Target, a DUF86 domain-containing protein from Coriobacteriia: MGSELLSYVREYGITANKIMSDHVVQWTLATPLYNIGEQVHHLSSELKEANPDIPWFKIAGMRHRLVHDYESTNWMIVAQTVLEDIPAFLQDIEHVVLPRSPEE

Starting design, a 75-residue minibinder: NSSSSSSLSLRLEFLRNLRILFKDFLEIMKLVAEYLEAKERGASEEEIKELIEKMKKGVEKFYEEFKNMKFDYPQ

This is the structural model for those sequences.
């Protein structure tokens, strides 16, 4: 899943400059990235503490970096998150260790 | 938060939801790539408009799936 995103980036040439310079791309990405950040923010602390190598705070922080005002959004940081951090995160969540219930 | 399998079941559902959202995000990224490629080769305004509509529909699908997911964890 993370390798699929890297393949699209590499094969189709999605670059940070293209994300930073194209408002259609920015609008297209803003809603999914905000909502992914919200979902990650709402994950339990027990899950996050069981998987401390995953950068939960960095991914959840996207909800703060994405604002309605284009001039206020740091699109260089958002682009790095999309191109590097999300693919790494997708690979990491395939190996997430779940906190165990005492009944298991 | 209970001490039982219902709490674990909610965490598993969140993880499954994340994987679904990321799958939809990958489809959106594919459409973004097609749009950018079309712009670089000088595609017609009609083709660009169709790709923008596809991107909008991909975002709508993502959002509809997001809205149906549980966000209220007991923790």
């Amino acid at each position: 899943m993370g390798s699929e995103l890297l393949s699209y980036v590499r094969e189709y040439g999605i670059t940070a400059n293209k994300i930073m310079s194209d408002h259609v791309v920015q609008w297209t990405l803003a809603t999914p990235l905000y909502n992914i950040g919200e979902q990650v923010h709402h994950l339990s602390s027990e899950l996050k503490e069981a998987n401390p190598d995953i950068p939960w705070f960095k991914i959840a922080g996207m909800r703060h970096r994405l604002v309605h005002d284009y001039e206020s959004t740091n699109w260089m940081i958002v682009a790095q998150t999309v191109l590097e951090d999300i693919p790494a995160f997708l690979q990491d969540i395939e190996h997430v260790v779940l906190p165990r219930s005492p009944e298991e | 938060n209970s001490s039982s399998s219902s709490s674990l079941s909610l965490r598993l559902e969140f993880l499954r939801n994340l994987r679904i959202l990321f799958k939809d995000f990958l489809e959106i990224m594919k459409l973004v790539a097609e749009y950018l490629e079309a712009k670089e080769r000088g595609a017609s305004e009609e083709e660009i408009k169709e790709l923008i509509e596809k991107m909008k529909k991909g975002v709508e699908k993502f959002y509809e799936e997001f809205k149906n997911m549980k966000f209220d964890y007991p923790q």

The site is mostly helical. The binder's first helix lies along a hydrophobic surface that includes target Leu29, Ile36, Val40, Phe89 and Ile93, and ends near the target's charged Lys18 and Asp22. Its second helix covers target Thr28, Thr31, Pro32 and Asn35.

All structures and outcomes here are computed, not measured. Each design is compared with the template, the best design so far.

## Design 1

What does F22L do in the first helix?

Prediction: Computed binding goes up, and this becomes the template. Binder Leu22 keeps the ring's contacts with target Ile36, Phe89 and Leu90 but gives up Ile86 and Ile93. Binder Leu18 now reaches target Ile93, so the smaller side chain may let its neighbors settle.

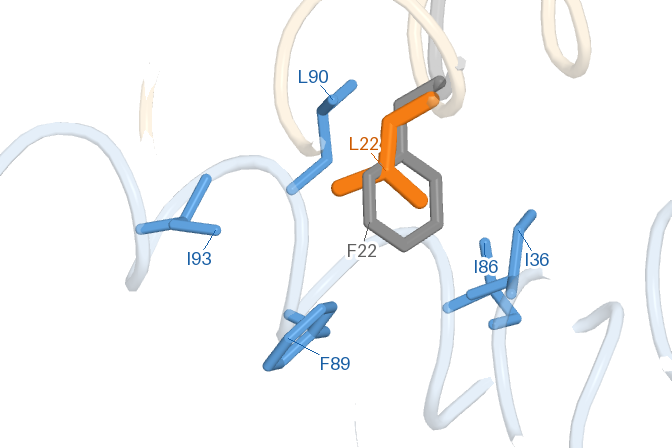
F22L beside target Ile36, Phe89 and Leu90, with the old side chain gray, the new one orange and target residues blue. The close-ups each come from a single predicted structure, whose polar contacts are dashed; the text goes by what most predictions agree on, which may be fewer bonds.

## Design 2

How does F14Q/A33G fare?

Prediction: It comes out ahead in the prediction, and both edits are kept. Binder position 14 trades packing against target Leu43 for a hydrogen bond to the His42 backbone, while binder Gly33 only grazes target Tyr12 and Ile14. Binder Glu34 and Glu37 now meet that tyrosine. Either edit could be responsible.

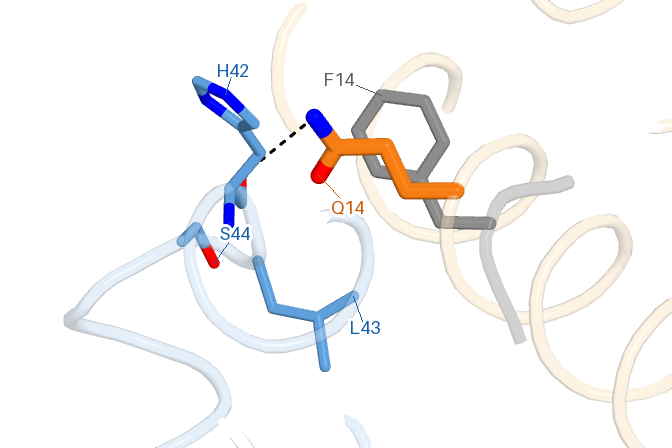
F14Q beside target His42, Leu43 and Ser44.

## Design 3

Does removing a charge with E34Q matter?

Prediction: Computed binding holds level, and the template stays. Binder Gln34 still rests on target Tyr12 and adds a hydrogen bond, which may merely replace one to water.

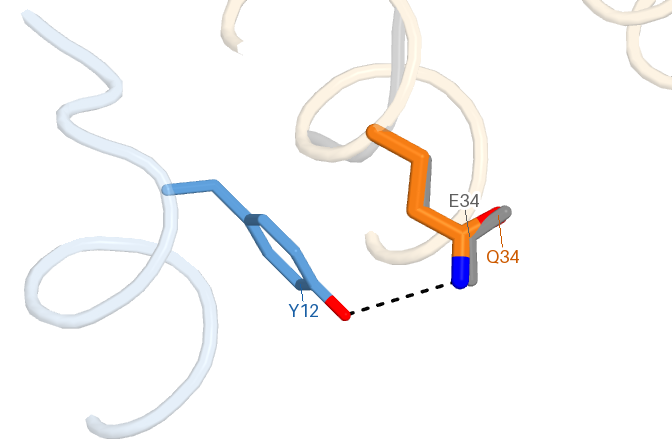
E34Q beside target Tyr12.

## Design 4

What follows from R19N/F25Y/M29Y/Y63Q?

Prediction: The set is computed to be neutral and is not kept. Binder Tyr25 and Tyr29 hydrogen-bond to the backbones of target Leu29 and Val82, and binder Gln63 to target Asn35. Binder Asn19 loses arginine's bond to the target Ile93 backbone, so gains and losses may cancel.

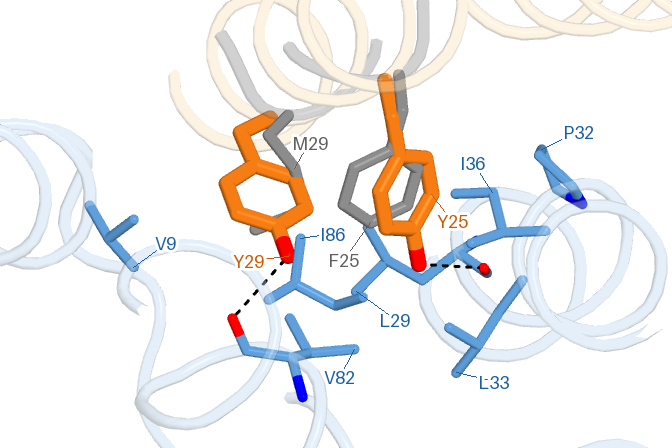
F25Y/M29Y beside target Leu29, Ile36 and Val82.

## Design 5

What happens when L22F restores the ring?

Prediction: Computed binding is about the same, so leucine stays. Binder Phe22 gains target Ile86 and loses Ile93. Leucine's earlier advantage does not recur and may depend on the surrounding sequence.

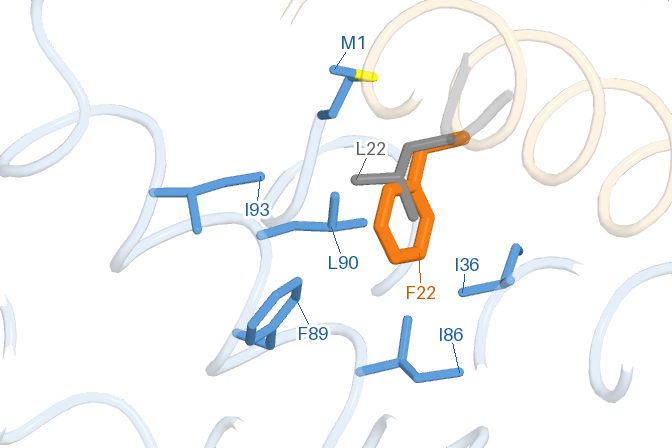
L22F beside target Ile36, Ile86 and Ile93.

## Design 6

How does R11I/Y73W compare?

Prediction: The pair is computed to be favorable and enters the template. Binder Ile11 keeps target Ser44 and Pro99 and adds Leu47, a plausible partner for a hydrophobic side chain. In the binder's tail, Trp73 loses tyrosine's contact with target His42. Neither edit is tested alone.

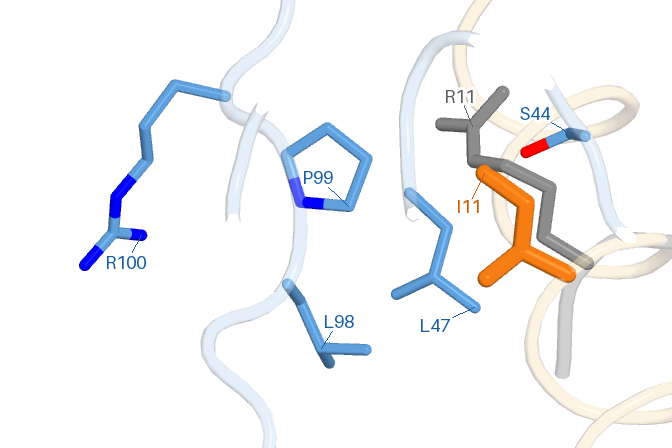
R11I beside target Ser44, Leu47 and Pro99.

## Design 7

What does S7K/Y63Q do?

Prediction: It draws level in the prediction and is set aside. Neither old residue has a steady target contact. Binder Lys7 forms a salt bridge with target Glu46, and binder Gln63 touches target Thr31 and hydrogen-bonds to Asn35. The cost of shedding water may offset these pairings.

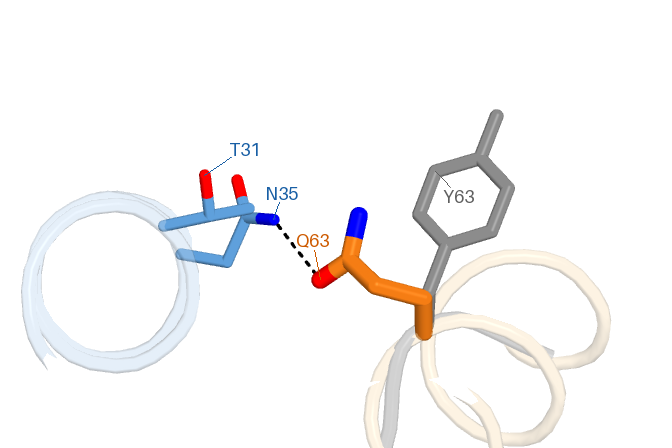
Y63Q beside target Thr31 and Asn35.

## Design 8

What is the effect of R19H/M29K?

Prediction: Computed binding goes down, and the template stays. Binder Lys29 keeps target Val82 and adds Leu83 but loses methionine's contacts with Leu5, Ile14 and Leu29, a patch probably ill suited to charge. Binder position 19 also switches its hydrogen bond from the target Ile93 backbone to Glu94, which could contribute.

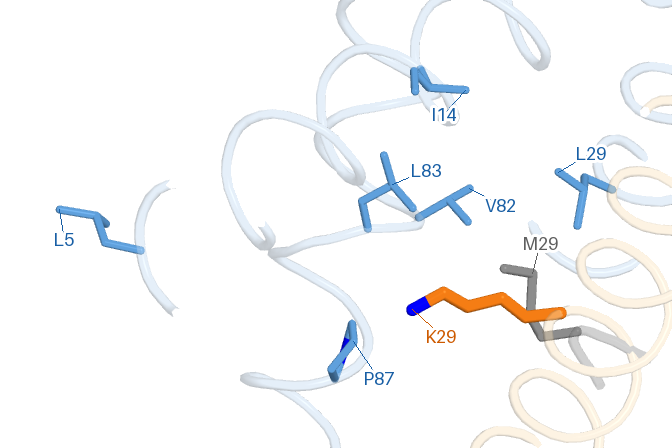
M29K beside target Leu5, Ile14, Leu29 and Val82.

## Design 9

Does M55L/P74A make a difference?

Prediction: Computed binding is essentially unchanged, and neither edit is kept. Binder Leu55 sits against target Thr28 as methionine does, and binder Pro74 has only a glancing contact with target His42 to lose.

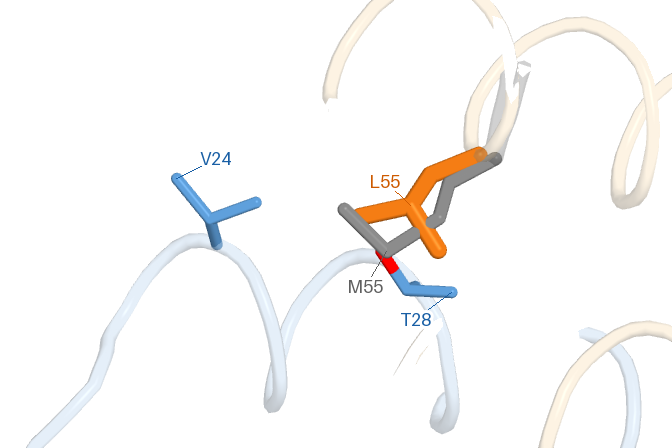
M55L beside target Val24 and Thr28.

## Design 10

How does K30V/V32L turn out?

Prediction: It comes out behind in the prediction and is dropped. Binder Val30 loses lysine's packing against target Tyr8. Binder Leu32 reaches beyond target Val25 to Thr28 and Leu29, while binder Met29 loses that leucine. Lost packing or crowding could explain the result.

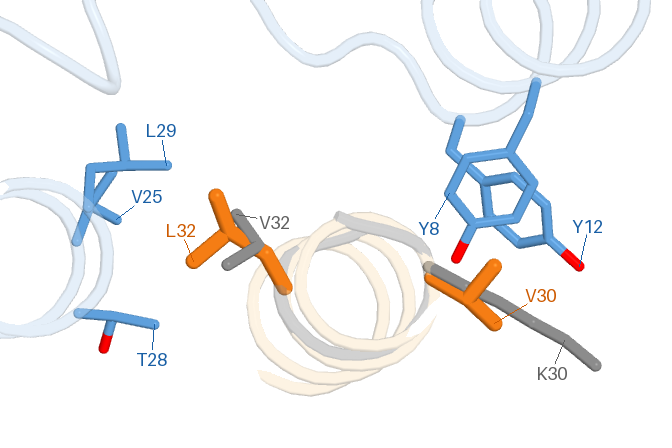
K30V/V32L beside target Tyr8, Val25, Thr28 and Leu29.

## Design 11

What comes of S4W/L8M/L18Q/F62Y?

Prediction: The set is computed to be unfavorable and is discarded. Binder Gln18 exchanges leucine's contacts with target Val40, Phe89 and Ile93 for a hydrogen bond to the Ile36 backbone. Burying a polar group there is a likely cost, though not isolated. Binder Trp4 and Met8 meet the target loop around Pro99, and binder Tyr62 bonds to the target Pro32 backbone.

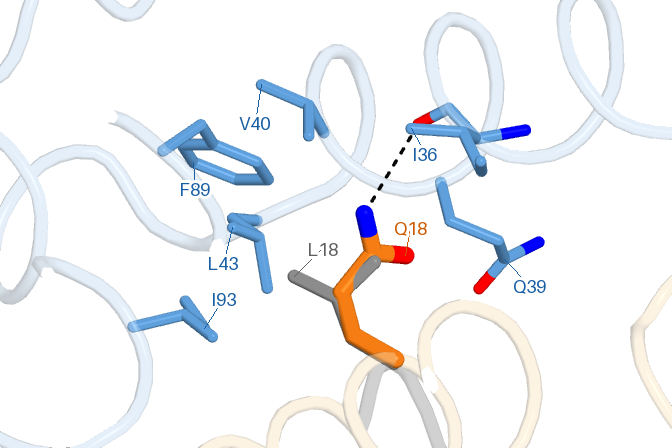
L18Q beside target Ile36, Val40, Phe89 and Ile93.

## Design 12

What does E37L/F66Y change?

Prediction: The pair is computed to be neutral, so the template stands. Binder Leu37 touches target Tyr12 as glutamate does, and binder Tyr66 keeps target Asn35 while losing Gln39.

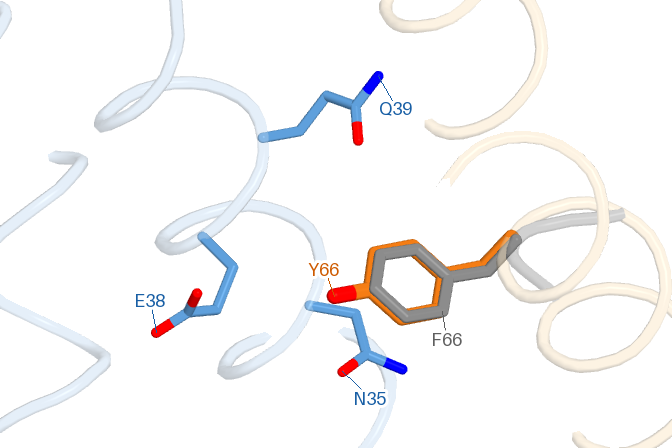
F66Y beside target Asn35, Glu38 and Gln39.

## Design 13

How does Y35W/M69H fare?

Prediction: Computed binding goes down, and neither edit is kept. Lacking tyrosine's hydroxyl, binder Trp35 loses the hydrogen bond to target Asp22, along with the Val25 contact. Binder position 69 loses only a faint touch on target Gln39. Y35W is the likelier cause, although distant contacts also disappear, including binder Gln14's bond to target His42.

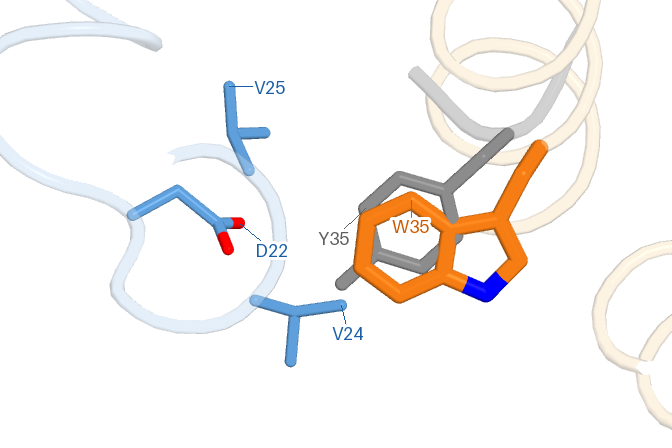
Y35W beside target Asp22, Val24 and Val25.

## Design 14

What does S3V do near the binder's N-terminus?

Prediction: Computed binding stays level, and serine remains. Unlike serine, binder Val3 touches target Glu46 and Pro99 and makes a backbone hydrogen bond with Arg100. These peripheral contacts appear to add little.

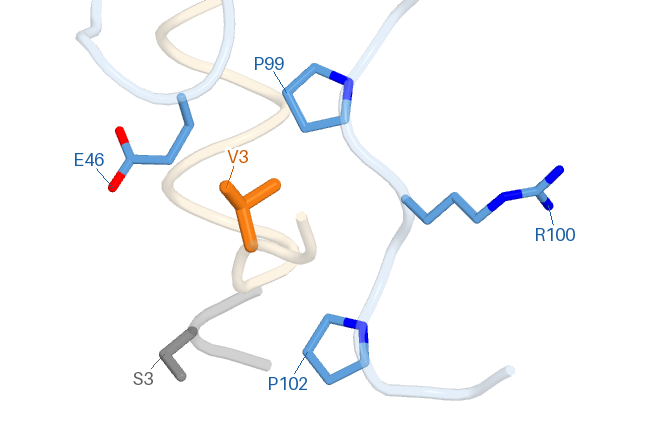
S3V beside target Glu46, Pro99 and Arg100, with the old binder laid onto the new pose.

## Design 15

Does L26V/Q75W matter?

Prediction: It ties in the prediction and is not adopted. Binder Val26 loses target Met1 but retains Glu4, Leu5 and Tyr8, apparently enough. Binder Trp75 only brushes target His42.

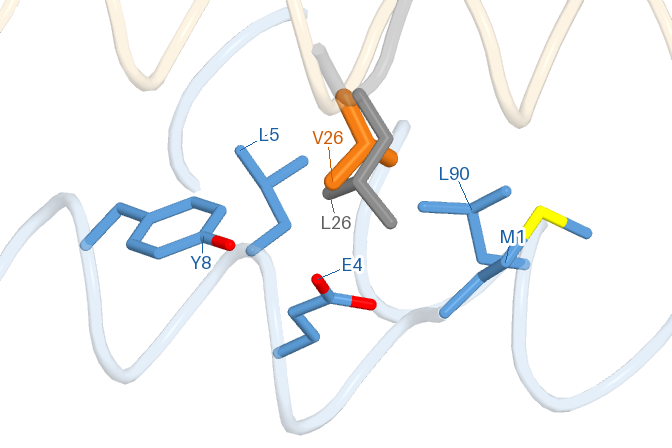
L26V beside target Met1, Glu4, Leu5 and Tyr8.

## Design 16

What follows from S2N/S3V/F62N/Y63Q?

Prediction: Computed binding goes up, and all four edits are kept. Binder Asn62 gives up phenylalanine's contact with target Ile36, keeps Pro32 and hydrogen-bonds to Asn35. Binder Gln63 bonds to the same asparagine and touches target Thr31, while binder Asn2 and Val3 make no lasting contact. Amides both donate and accept hydrogen bonds, which may suit this polar spot. Since S3V and Y63Q appear in earlier ties, F62N is a likely contributor, perhaps together with Y63Q, but it is never tested alone.

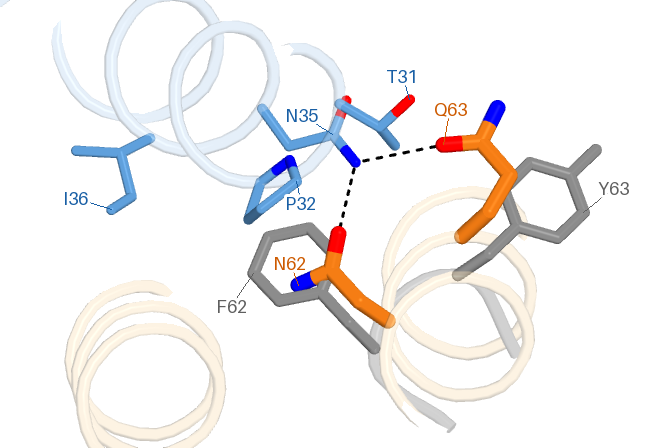
F62N/Y63Q beside target Thr31, Pro32, Asn35 and Ile36.

## Design 17

How does L15V/L26V compare?

Prediction: The pair is computed to be neutral, and the template stays. Binder Val15 keeps target Leu47 but loses Val96, while binder Val26 trades target Met1 for Leu90. Both positions seem to tolerate a shorter hydrophobic side chain.

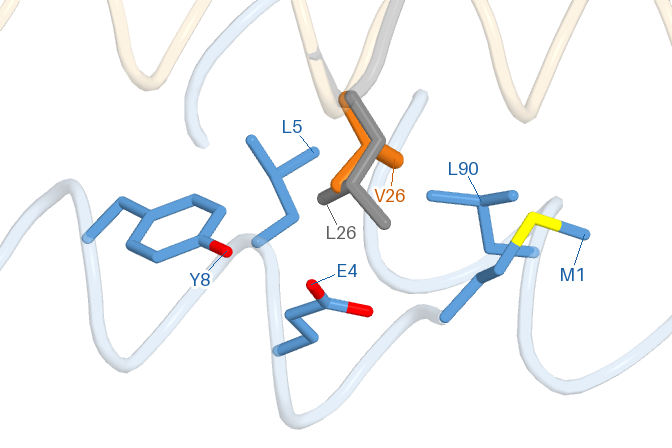
L26V beside target Met1, Leu5, Tyr8 and Leu90.

## The final design

Design 16 is the best overall, far ahead of the start in the prediction, with a confidently modelled interface. It carries S2N/S3V/R11I/F14Q/F22L/A33G/F62N/Y63Q/Y73W. In this model, binder Trp73 does rest against target Glu38, Gln39 and His42.

Final sequence: NNVSSSSLSLILEQLRNLRILLKDFLEIMKLVGEYLEAKERGASEEEIKELIEKMKKGVEKNQEEFKNMKFDWPQ

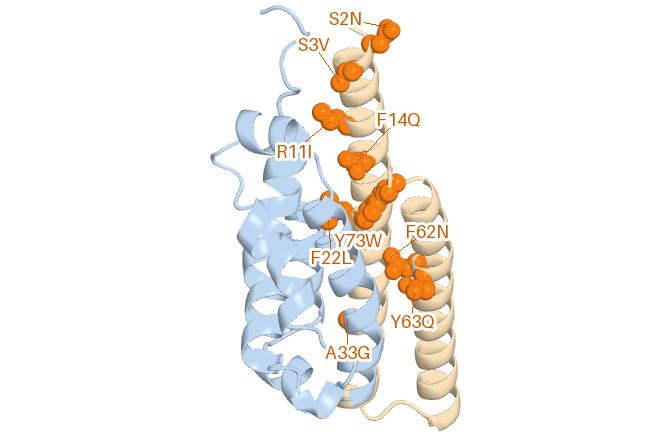
The final complex, with the target pale blue, the binder pale orange and side chains that differ from the start as orange spheres.

## What this target wants

The predictions favor a hydrophobic face on the binder's first helix, with Leu18, Leu22, Phe25 and Met29 covering the target's nonpolar surface around Leu29, Ile36, Val82 and Phe89. Binder Ile11 extends that face to target Leu47. Size appears flexible at binder positions 15, 22 and 26.

Around this core, the favored designs use matched polar groups: binder Gln14 for the target His42 backbone, binder Asn62 and Gln63 for target Asn35, binder Tyr35 and Lys39 for target Asp22, and binder Glu40 for target Lys18.

In the binder, the predictions argue against a charge at 29, a polar residue at 18, tryptophan at 35, and shortening 30 while enlarging 32, though each warning comes from combined edits. Extra hydrogen bonds or contacts at the rim often leave computed binding unchanged.